Tuning a minibinder against a YecA family protein

The target is a YecA family protein from Hyphomicrobiales, or possibly one domain of it.

Target sequence: MTKPKQRRGTRKARKTTMADYAMSFERLGQWISERARSPTLRHPQATSLSMLDGAVAAVVAGPVSMASEEWVCPLLGVDPDAFNHDTEEFSAIAATLMRHNAISEILSTRPESFEPLFVRSPEGEVNPQPWCMGFYAVMKLRLLVWSRLLSPNGTEHLMLRPILVHCIDDAGRPLLPPARRTLGTQPIVQNAWRDIPATVEALRQFWMPIRFKRGA

The binder is a miniprotein of 93 residues.

Starting sequence: SEEEAEEEARELLKKLAKKNKALAEVLTFLFNHDVLSPKDVKEALKAVKGKKTNRELAEAIMSVLEKLPEYKRRFFTVEDIVDILDEFEEEAQ

Here is the predicted structure of the unmutated complex.
Amino acid sequence: MTKPKQRRGTRKARKTTMADYAMSFERLGQWISERARSPTLRHPQATSLSMLDGAVAAVVAGPVSMASEEWVCPLLGVDPDAFNHDTEEFSAIAATLMRHNAISEILSTRPESFEPLFVRSPEGEVNPQPWCMGFYAVMKLRLLVWSRLLSPNGTEHLMLRPILVHCIDDAGRPLLPPARRTLGTQPIVQNAWRDIPATVEALRQFWMPIRFKRGA
Amino acid sequence: SEEEAEEEARELLKKLAKKNKALAEVLTFLFNHDVLSPKDVKEALKAVKGKKTNRELAEAIMSVLEKLPEYKRRFFTVEDIVDILDEFEEEAQ
Repeated sequence: MTKPKQRRGTRKARKTTMADYAMSFERLGQWISERARSPTLRHPQATSLSMLDGAVAAVVAGPVSMASEEWVCPLLGVDPDAFNHDTEEFSAIAATLMRHNAISEILSTRPESFEPLFVRSPEGEVNPQPWCMGFYAVMKLRLLVWSRLLSPNGTEHLMLRPILVHCIDDAGRPLLPPARRTLGTQPIVQNAWRDIPATVEALRQFWMPIRFKRGA
Repeated sequence: SEEEAEEEARELLKKLAKKNKALAEVLTFLFNHDVLSPKDVKEALKAVKGKKTNRELAEAIMSVLEKLPEYKRRFFTVEDIVDILDEFEEEAQ
């Protein structure tokens, strides 16, 4: 004897999805800023929407598949137990995971359409530094795995230059030495950000054969 | 001062490089990327003293890394440190 099928025939009976819980990206940016200013809450590693977007791109394009709580919780400064659907923390996590999945889909299907969420002035001038610092923050979670690309002596190091040229160390000094911030005598920092979308896809392709070997 | 501590750490790493170039490169890499503070470099030098194999060196380095905030240290493994030590040794050949 089979169990009777229990269906409540209402429009509210369909499956709940991550999208149903996710806050908007505008609200996510505001939420992050409020959280970063709190003296009592866990401090987020991503302090702006742009920085969060750079971090998410690094997770998508990076060397290993990570469980969501391993990267999202430190980025947002939330407790790993914050996967309770009734909280703003979960709403922020959901929005972040939706962006992760959107970037993954864009890169796998139409990588030329990938648009990093850079800070822009009212005049449209791009400031890529928060985004690049977010990317770098995630690289530092698995720093030893990234060592091949972060080593300045390898030819693969050039892949990272459009991102790293915008990064600073804890002392506020440029991460790259002067020789790496120029092409001949020409500084690259003003235009390097234009190569970031292609750089992210190239990194995703670089890690793809390695990512699935180490993902056990 | 912070500048004096940083300079001291770099000098200690230069001295280490004369004895074990790959080990010095790993510690310098961790230092340059703000994983190890100047104080942590000194602790790492104490911890690796007398160790011979890359696994022993990696375990010693890991003992220092265990002092990092949890979310950073849970991604660092002895195997990854062995791999980077081996890789830098091959580059030095």

The target's site combines a nonpolar patch, including Leu143, Leu144 and Leu150, with polar Tyr136 and Ser147 and charged residues such as Asp170, Arg173 and Arg214. The binder meets it mainly through helices 2 and 5 and nearby loops. All structures and binding changes here are computed, and none is confirmed by experiment.

Each step mutates the parent sequence, meaning the best binder so far.

Q: Weaker or stronger: the binder with Arg74His/Phe75Glu?

A: Weaker, by prediction. Loop residue Phe75 rests against the target's Met66, Glu70, Leu141 and Arg142. Glutamate forms a salt bridge with Arg142, but gives up the other packing and brings a negative charge near Glu70, which may outweigh the gain. Position 74 only grazes the target either way, though its effect cannot be separated. The parent sequence stays.

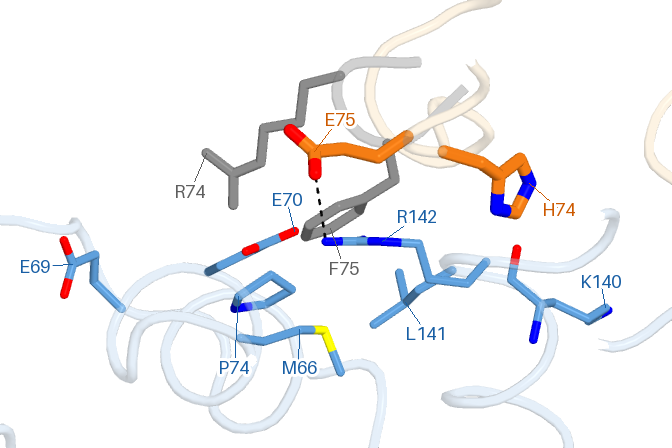
Arg74His/Phe75Glu near target Glu70, Leu141 and Arg142, with old side chains gray, new ones orange and target residues blue. The close-ups each come from a single predicted structure, whose polar contacts are dashed; the text goes by what most predictions agree on, which may be fewer bonds.

Q: Does the Asp34Ile/Phe75Gly variant bind more tightly than the parent sequence?

A: No, it is predicted to bind far less tightly, and is dropped. In the parent, loop residue Asp34 hydrogen-bonds to the backbone of target Asp170. An isoleucine side chain cannot do this, and glycine removes the ring at 75. The variant has no reliable modelled placement, and this step alone cannot apportion the loss.

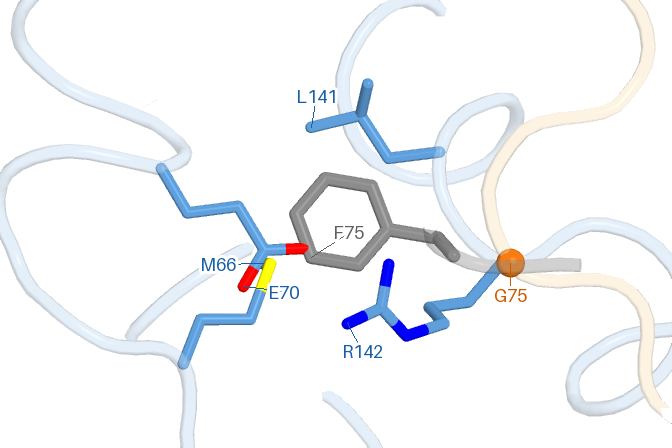
Phe75Gly beside target Met66, Glu70, Leu141 and Arg142.

Q: What consequence does Glu6Trp/Ile81Ser have for binding?

A: Predicted binding becomes much weaker, so the parent stays. Glu6 in helix 1 pairs with target Arg173, while Ile81 in helix 5 touches target Leu144. Losing that nonpolar side chain or adding a bulky tryptophan could be costly, but the new contacts are too uncertain to tell.

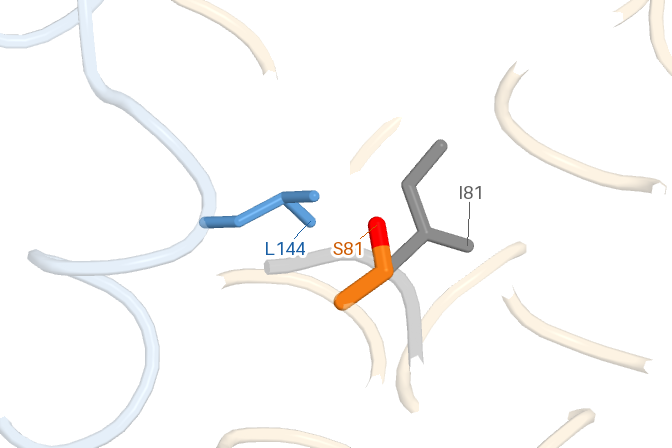
Ile81Ser beside target Leu144.

Q: Does Phe29Val bring about stronger binding than the parent's?

A: Yes, much stronger binding is predicted, and this variant becomes the parent sequence. Phe29 in helix 2 lies against target Leu143, Leu144, Ser147 and Leu150; valine keeps only Leu143 and Ser147. Elsewhere, binder Asp83 and Glu87 gain salt bridges to target Arg214 and Arg148, respectively, while binder Asp80 leaves Leu144 and binder Ile84 leaves Ser147. The smaller side chain plausibly lets the helices settle more favorably.

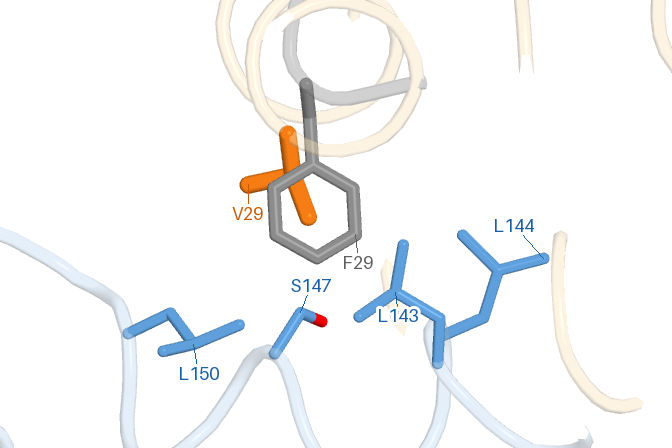
Phe29Val among target Leu143, Leu144, Ser147 and Leu150.

Q: After Phe76Ile, does the binder hold the target more or less avidly?

A: Apparently neither; computed binding is about the same. The loop phenylalanine leans on target Leu144, which isoleucine only brushes. The aromatic ring seems dispensable, but the mutation is not adopted at this step.

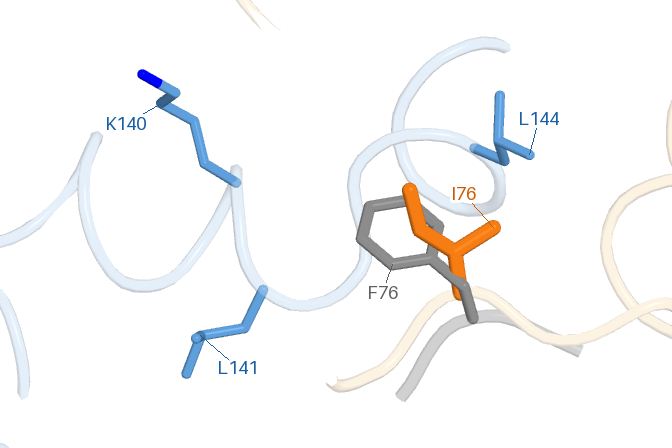
Phe76Ile near target Lys140, Leu141 and Leu144.

Q: Weaker or stronger: the binder with Glu25Lys/Phe75Gly?

A: Stronger, by prediction, and both mutations carry forward. In helix 2, Glu25 scarcely reaches target Ser151 and Pro152, whereas the longer lysine lies against Pro152. Gly75 gives up most of the phenylalanine's packing and a backbone hydrogen bond to target Arg142, and binder Asp80 loses its salt bridge to that arginine. The lysine contact or a more flexible loop may compensate. Since glycine is tolerated here, suspicion for the Asp34Ile/Phe75Gly result shifts toward position 34.

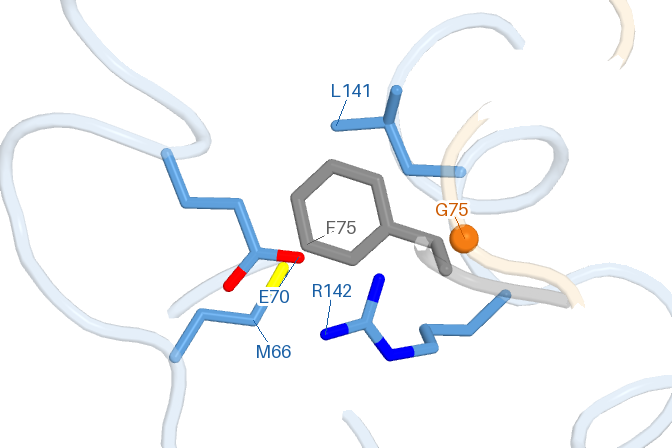
Phe75Gly with target Met66, Glu70, Leu141 and Arg142.

Q: Does the Asp34Leu variant bind more tightly than the parent sequence?

A: No, far less tightly in the model, so Asp34 stays. Leucine touches target Asp169 but loses the hydrogen bond to the Asp170 backbone, and binder Ile84 comes away from target Leu144. This single mutation suggests that the hydrogen bond is worth more than relief from the neighboring negative charge.

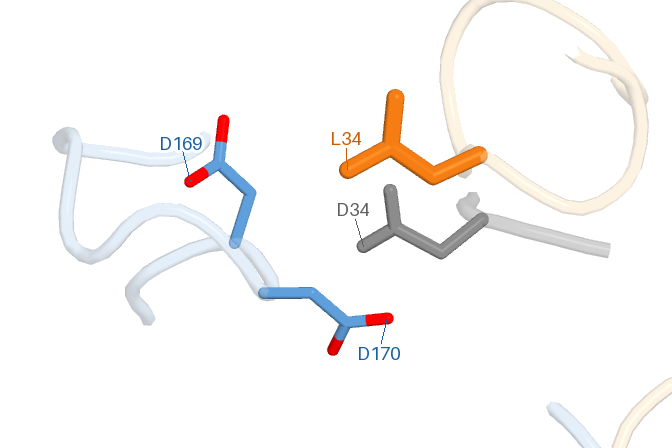
Asp34Leu beside target Asp169 and Asp170.

Q: What does Leu30Glu/Asp80Thr do to binding?

A: Binding is expected to become much weaker, and the pair is discarded. In the parent, Leu30 of helix 2 meets target Leu144, and Asp80 of helix 5 pairs with target Arg214. The variant cannot be placed with confidence. Putting a charge against leucine is a likely penalty, though removing the charge at 80 may contribute.

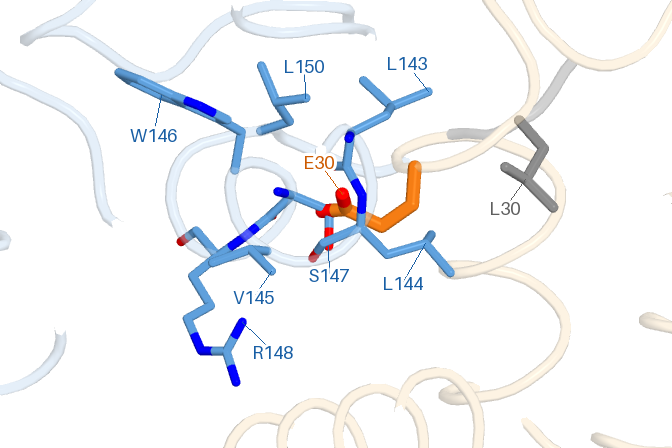
Leu30Glu, laid onto the earlier design's pose, near target Leu143, Leu144 and Ser147.

Q: Does Glu6Asp/Asp34Ala bring about stronger binding?

A: No, predicted binding weakens, and the parent stands. Asp6 keeps the charge but loses the salt bridge to target Arg173, presumably through its shorter reach. Ala34 only skims target Asp170, without the backbone hydrogen bond. Either loss could matter, and the latter echoes Asp34Leu.

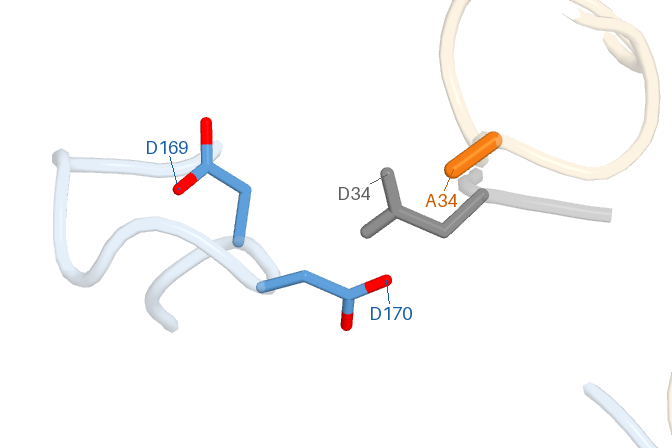
Asp34Ala beside target Asp169 and Asp170.

Q: After Val29Met/Asp34Lys, does the binder bind more or less avidly?

A: Far less avidly, the prediction suggests, so neither is kept. Val29 fits against target Leu143 and Ser147, where methionine may be too long. Lysine might seem a good partner for target Asp170, but its side chain cannot accept a backbone hydrogen bond as aspartate can. Both explanations are tentative, since no dependable bound arrangement emerges.

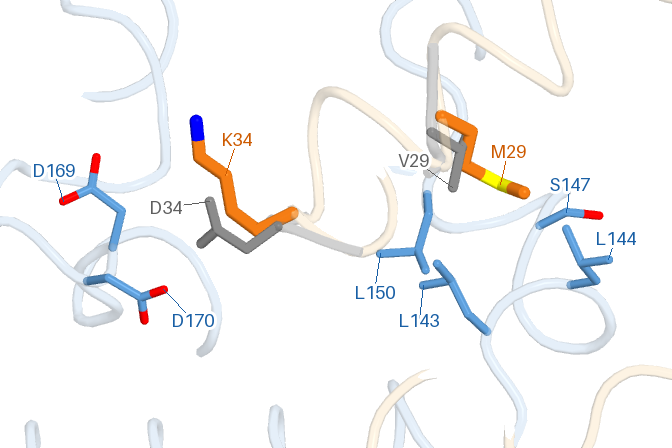
Val29Met/Asp34Lys near target Leu143, Ser147, Asp169 and Asp170.

Q: Weaker or stronger: the binder with Phe76Ile/Asp80Val?

A: Stronger, as computed, and the pair joins the parent sequence. Val80 trades a salt bridge with target Arg214 for nonpolar contact with target Leu144. Ile76 sits against Leu144 as phenylalanine does in the parent, while binder Ile81 loses that contact. The earlier neutral result for Phe76Ile points toward Val80, but the parent has since changed, and the two may cooperate.

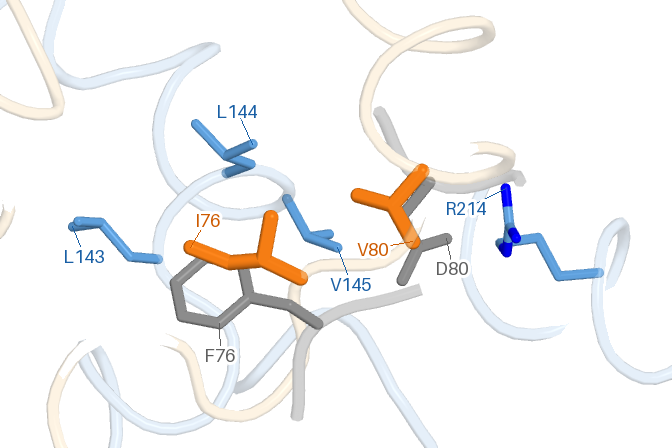
Phe76Ile/Asp80Val around target Leu143, Leu144, Val145 and Arg214.

Q: Does the Glu6Arg variant bind more tightly than the parent sequence?

A: No, it is predicted to bind about as tightly, and Glu6 remains. The salt bridge to target Arg173 gives way to contact between like-charged arginines. That charge reversal costs so little suggests this bridge contributes little, and that the earlier losses involving position 6 may owe more to the accompanying mutations.

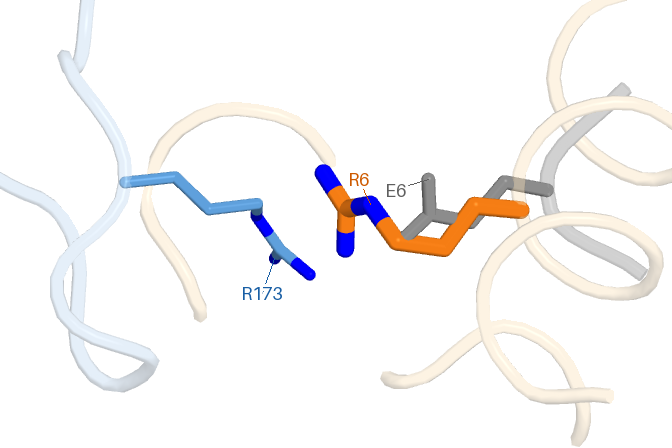
Glu6Arg beside target Arg173.

Q: What consequence does Leu30Phe/Asp34Glu have for binding?

A: Modelled binding becomes weaker, so the parent is retained. Phe30 still meets target Leu144, and Glu34 keeps the hydrogen bond to target Asp170 while also touching Asp169. However, binder Ile76 loses its hold on Leu144, and binder Asp83 its salt bridge to target Arg214. The larger side chains may preserve local contacts while displacing others.

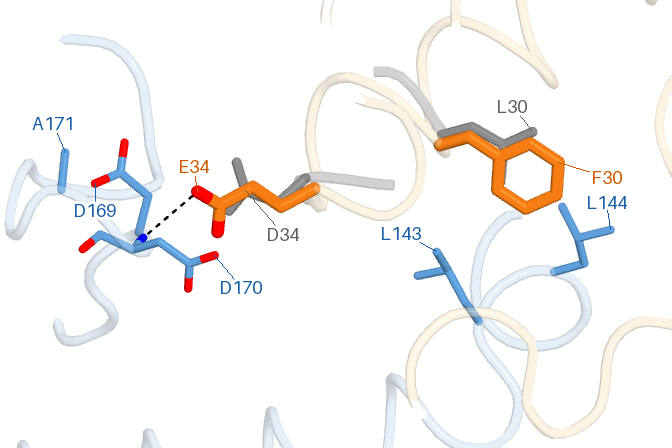
Leu30Phe/Asp34Glu near target Leu143, Leu144, Asp169 and Asp170.

Q: Does Leu30Gln/Phe88Pro bring about stronger binding?

A: No, predicted binding weakens greatly, and both are set aside. Gln30 still touches target Leu144, but with a polar side chain. Phe88 in helix 5 rests on target Ser147, whereas proline makes no lasting contact and may distort the helix. Consistent with that, binder Asp83 loses its bridge to target Arg214, and binder Glu87 its packing against target Arg148. Either mutation could contribute.

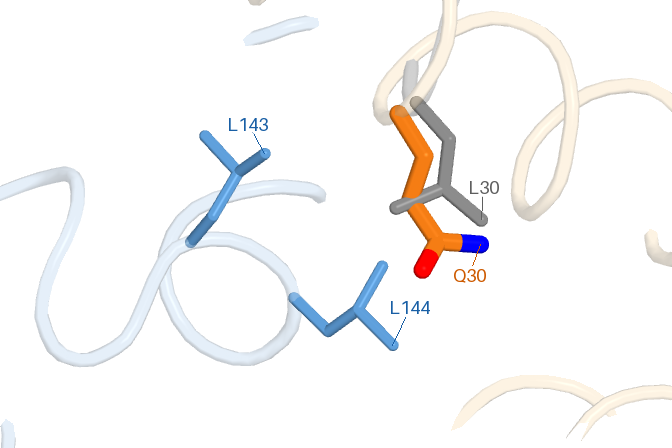
Leu30Gln beside target Leu143 and Leu144.

Q: After Val29His/His33Tyr, does the binder bind more or less avidly?

A: Far less avidly, by prediction, leaving the parent unchanged. Val29 nestles against target Leu143, Ser147 and Leu150. His33, a turn along helix 2, hydrogen-bonds to target Tyr136 and contacts Leu143, Leu150 and Leu175. Enlarging both may crowd this surface, although the variant's placement is too uncertain to show it.

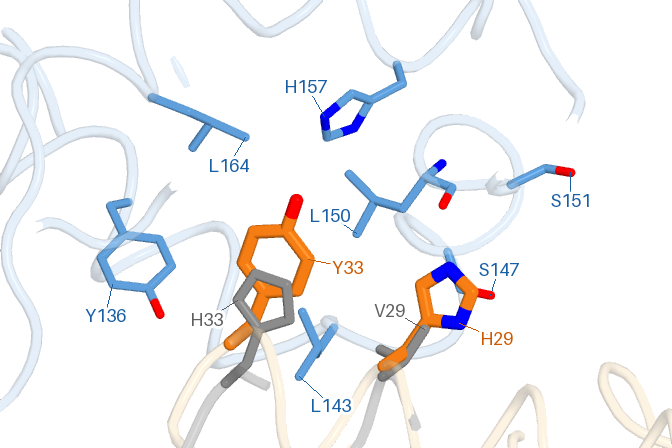
Val29His/His33Tyr among target Tyr136, Leu143, Ser147 and Leu150.

The best design overall carries Glu25Lys/Phe29Val/Phe75Gly/Phe76Ile/Asp80Val. It is predicted to bind far more strongly than the start, with a confidently modelled interface.

Final sequence: SEEEAEEEARELLKKLAKKNKALAKVLTVLFNHDVLSPKDVKEALKAVKGKKTNRELAEAIMSVLEKLPEYKRRGITVEVIVDILDEFEEEAQ

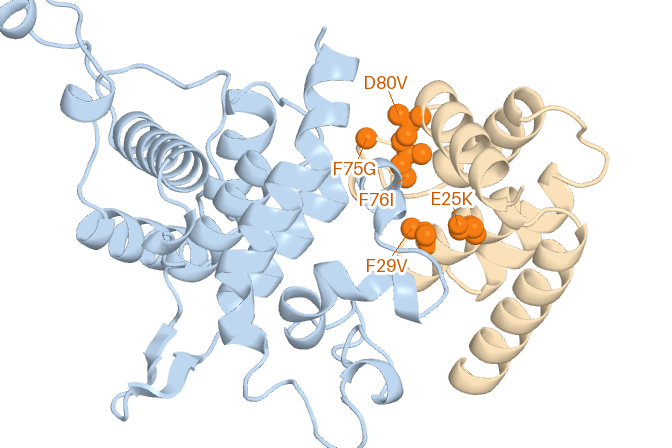
The final complex, with the target pale blue, the binder pale orange and side chains that differ from the start as orange spheres.

For this target, the predictions favor modest aliphatic side chains over the leucine patch: binder Val29 against target Leu143, Ser147 and Leu150, and binder Leu30, Ile76, Val80 and Ile84 around target Leu144. They also favor keeping binder Asp34 for its hydrogen bond to the target's Asp170 backbone. Positions 29 and 34 have the clearest support, because single mutations isolate them.

The favored interface also has binder His33 bonded to target Tyr136, binder Asp83 and Glu87 paired with target Arg214 and Arg148, binder Lys25 and Thr28 against target Pro152, and binder Phe88 on target Ser147. Binder positions 75 and 76 need no aromatic ring, and position 6 tolerates charge reversal.

The predictions argue against bulk at binder position 29 and against replacing Asp34. On the less certain evidence of paired mutations, they also discourage polar or larger residues at 30, tyrosine at 33, glutamate at 75, serine at 81 and proline at 88.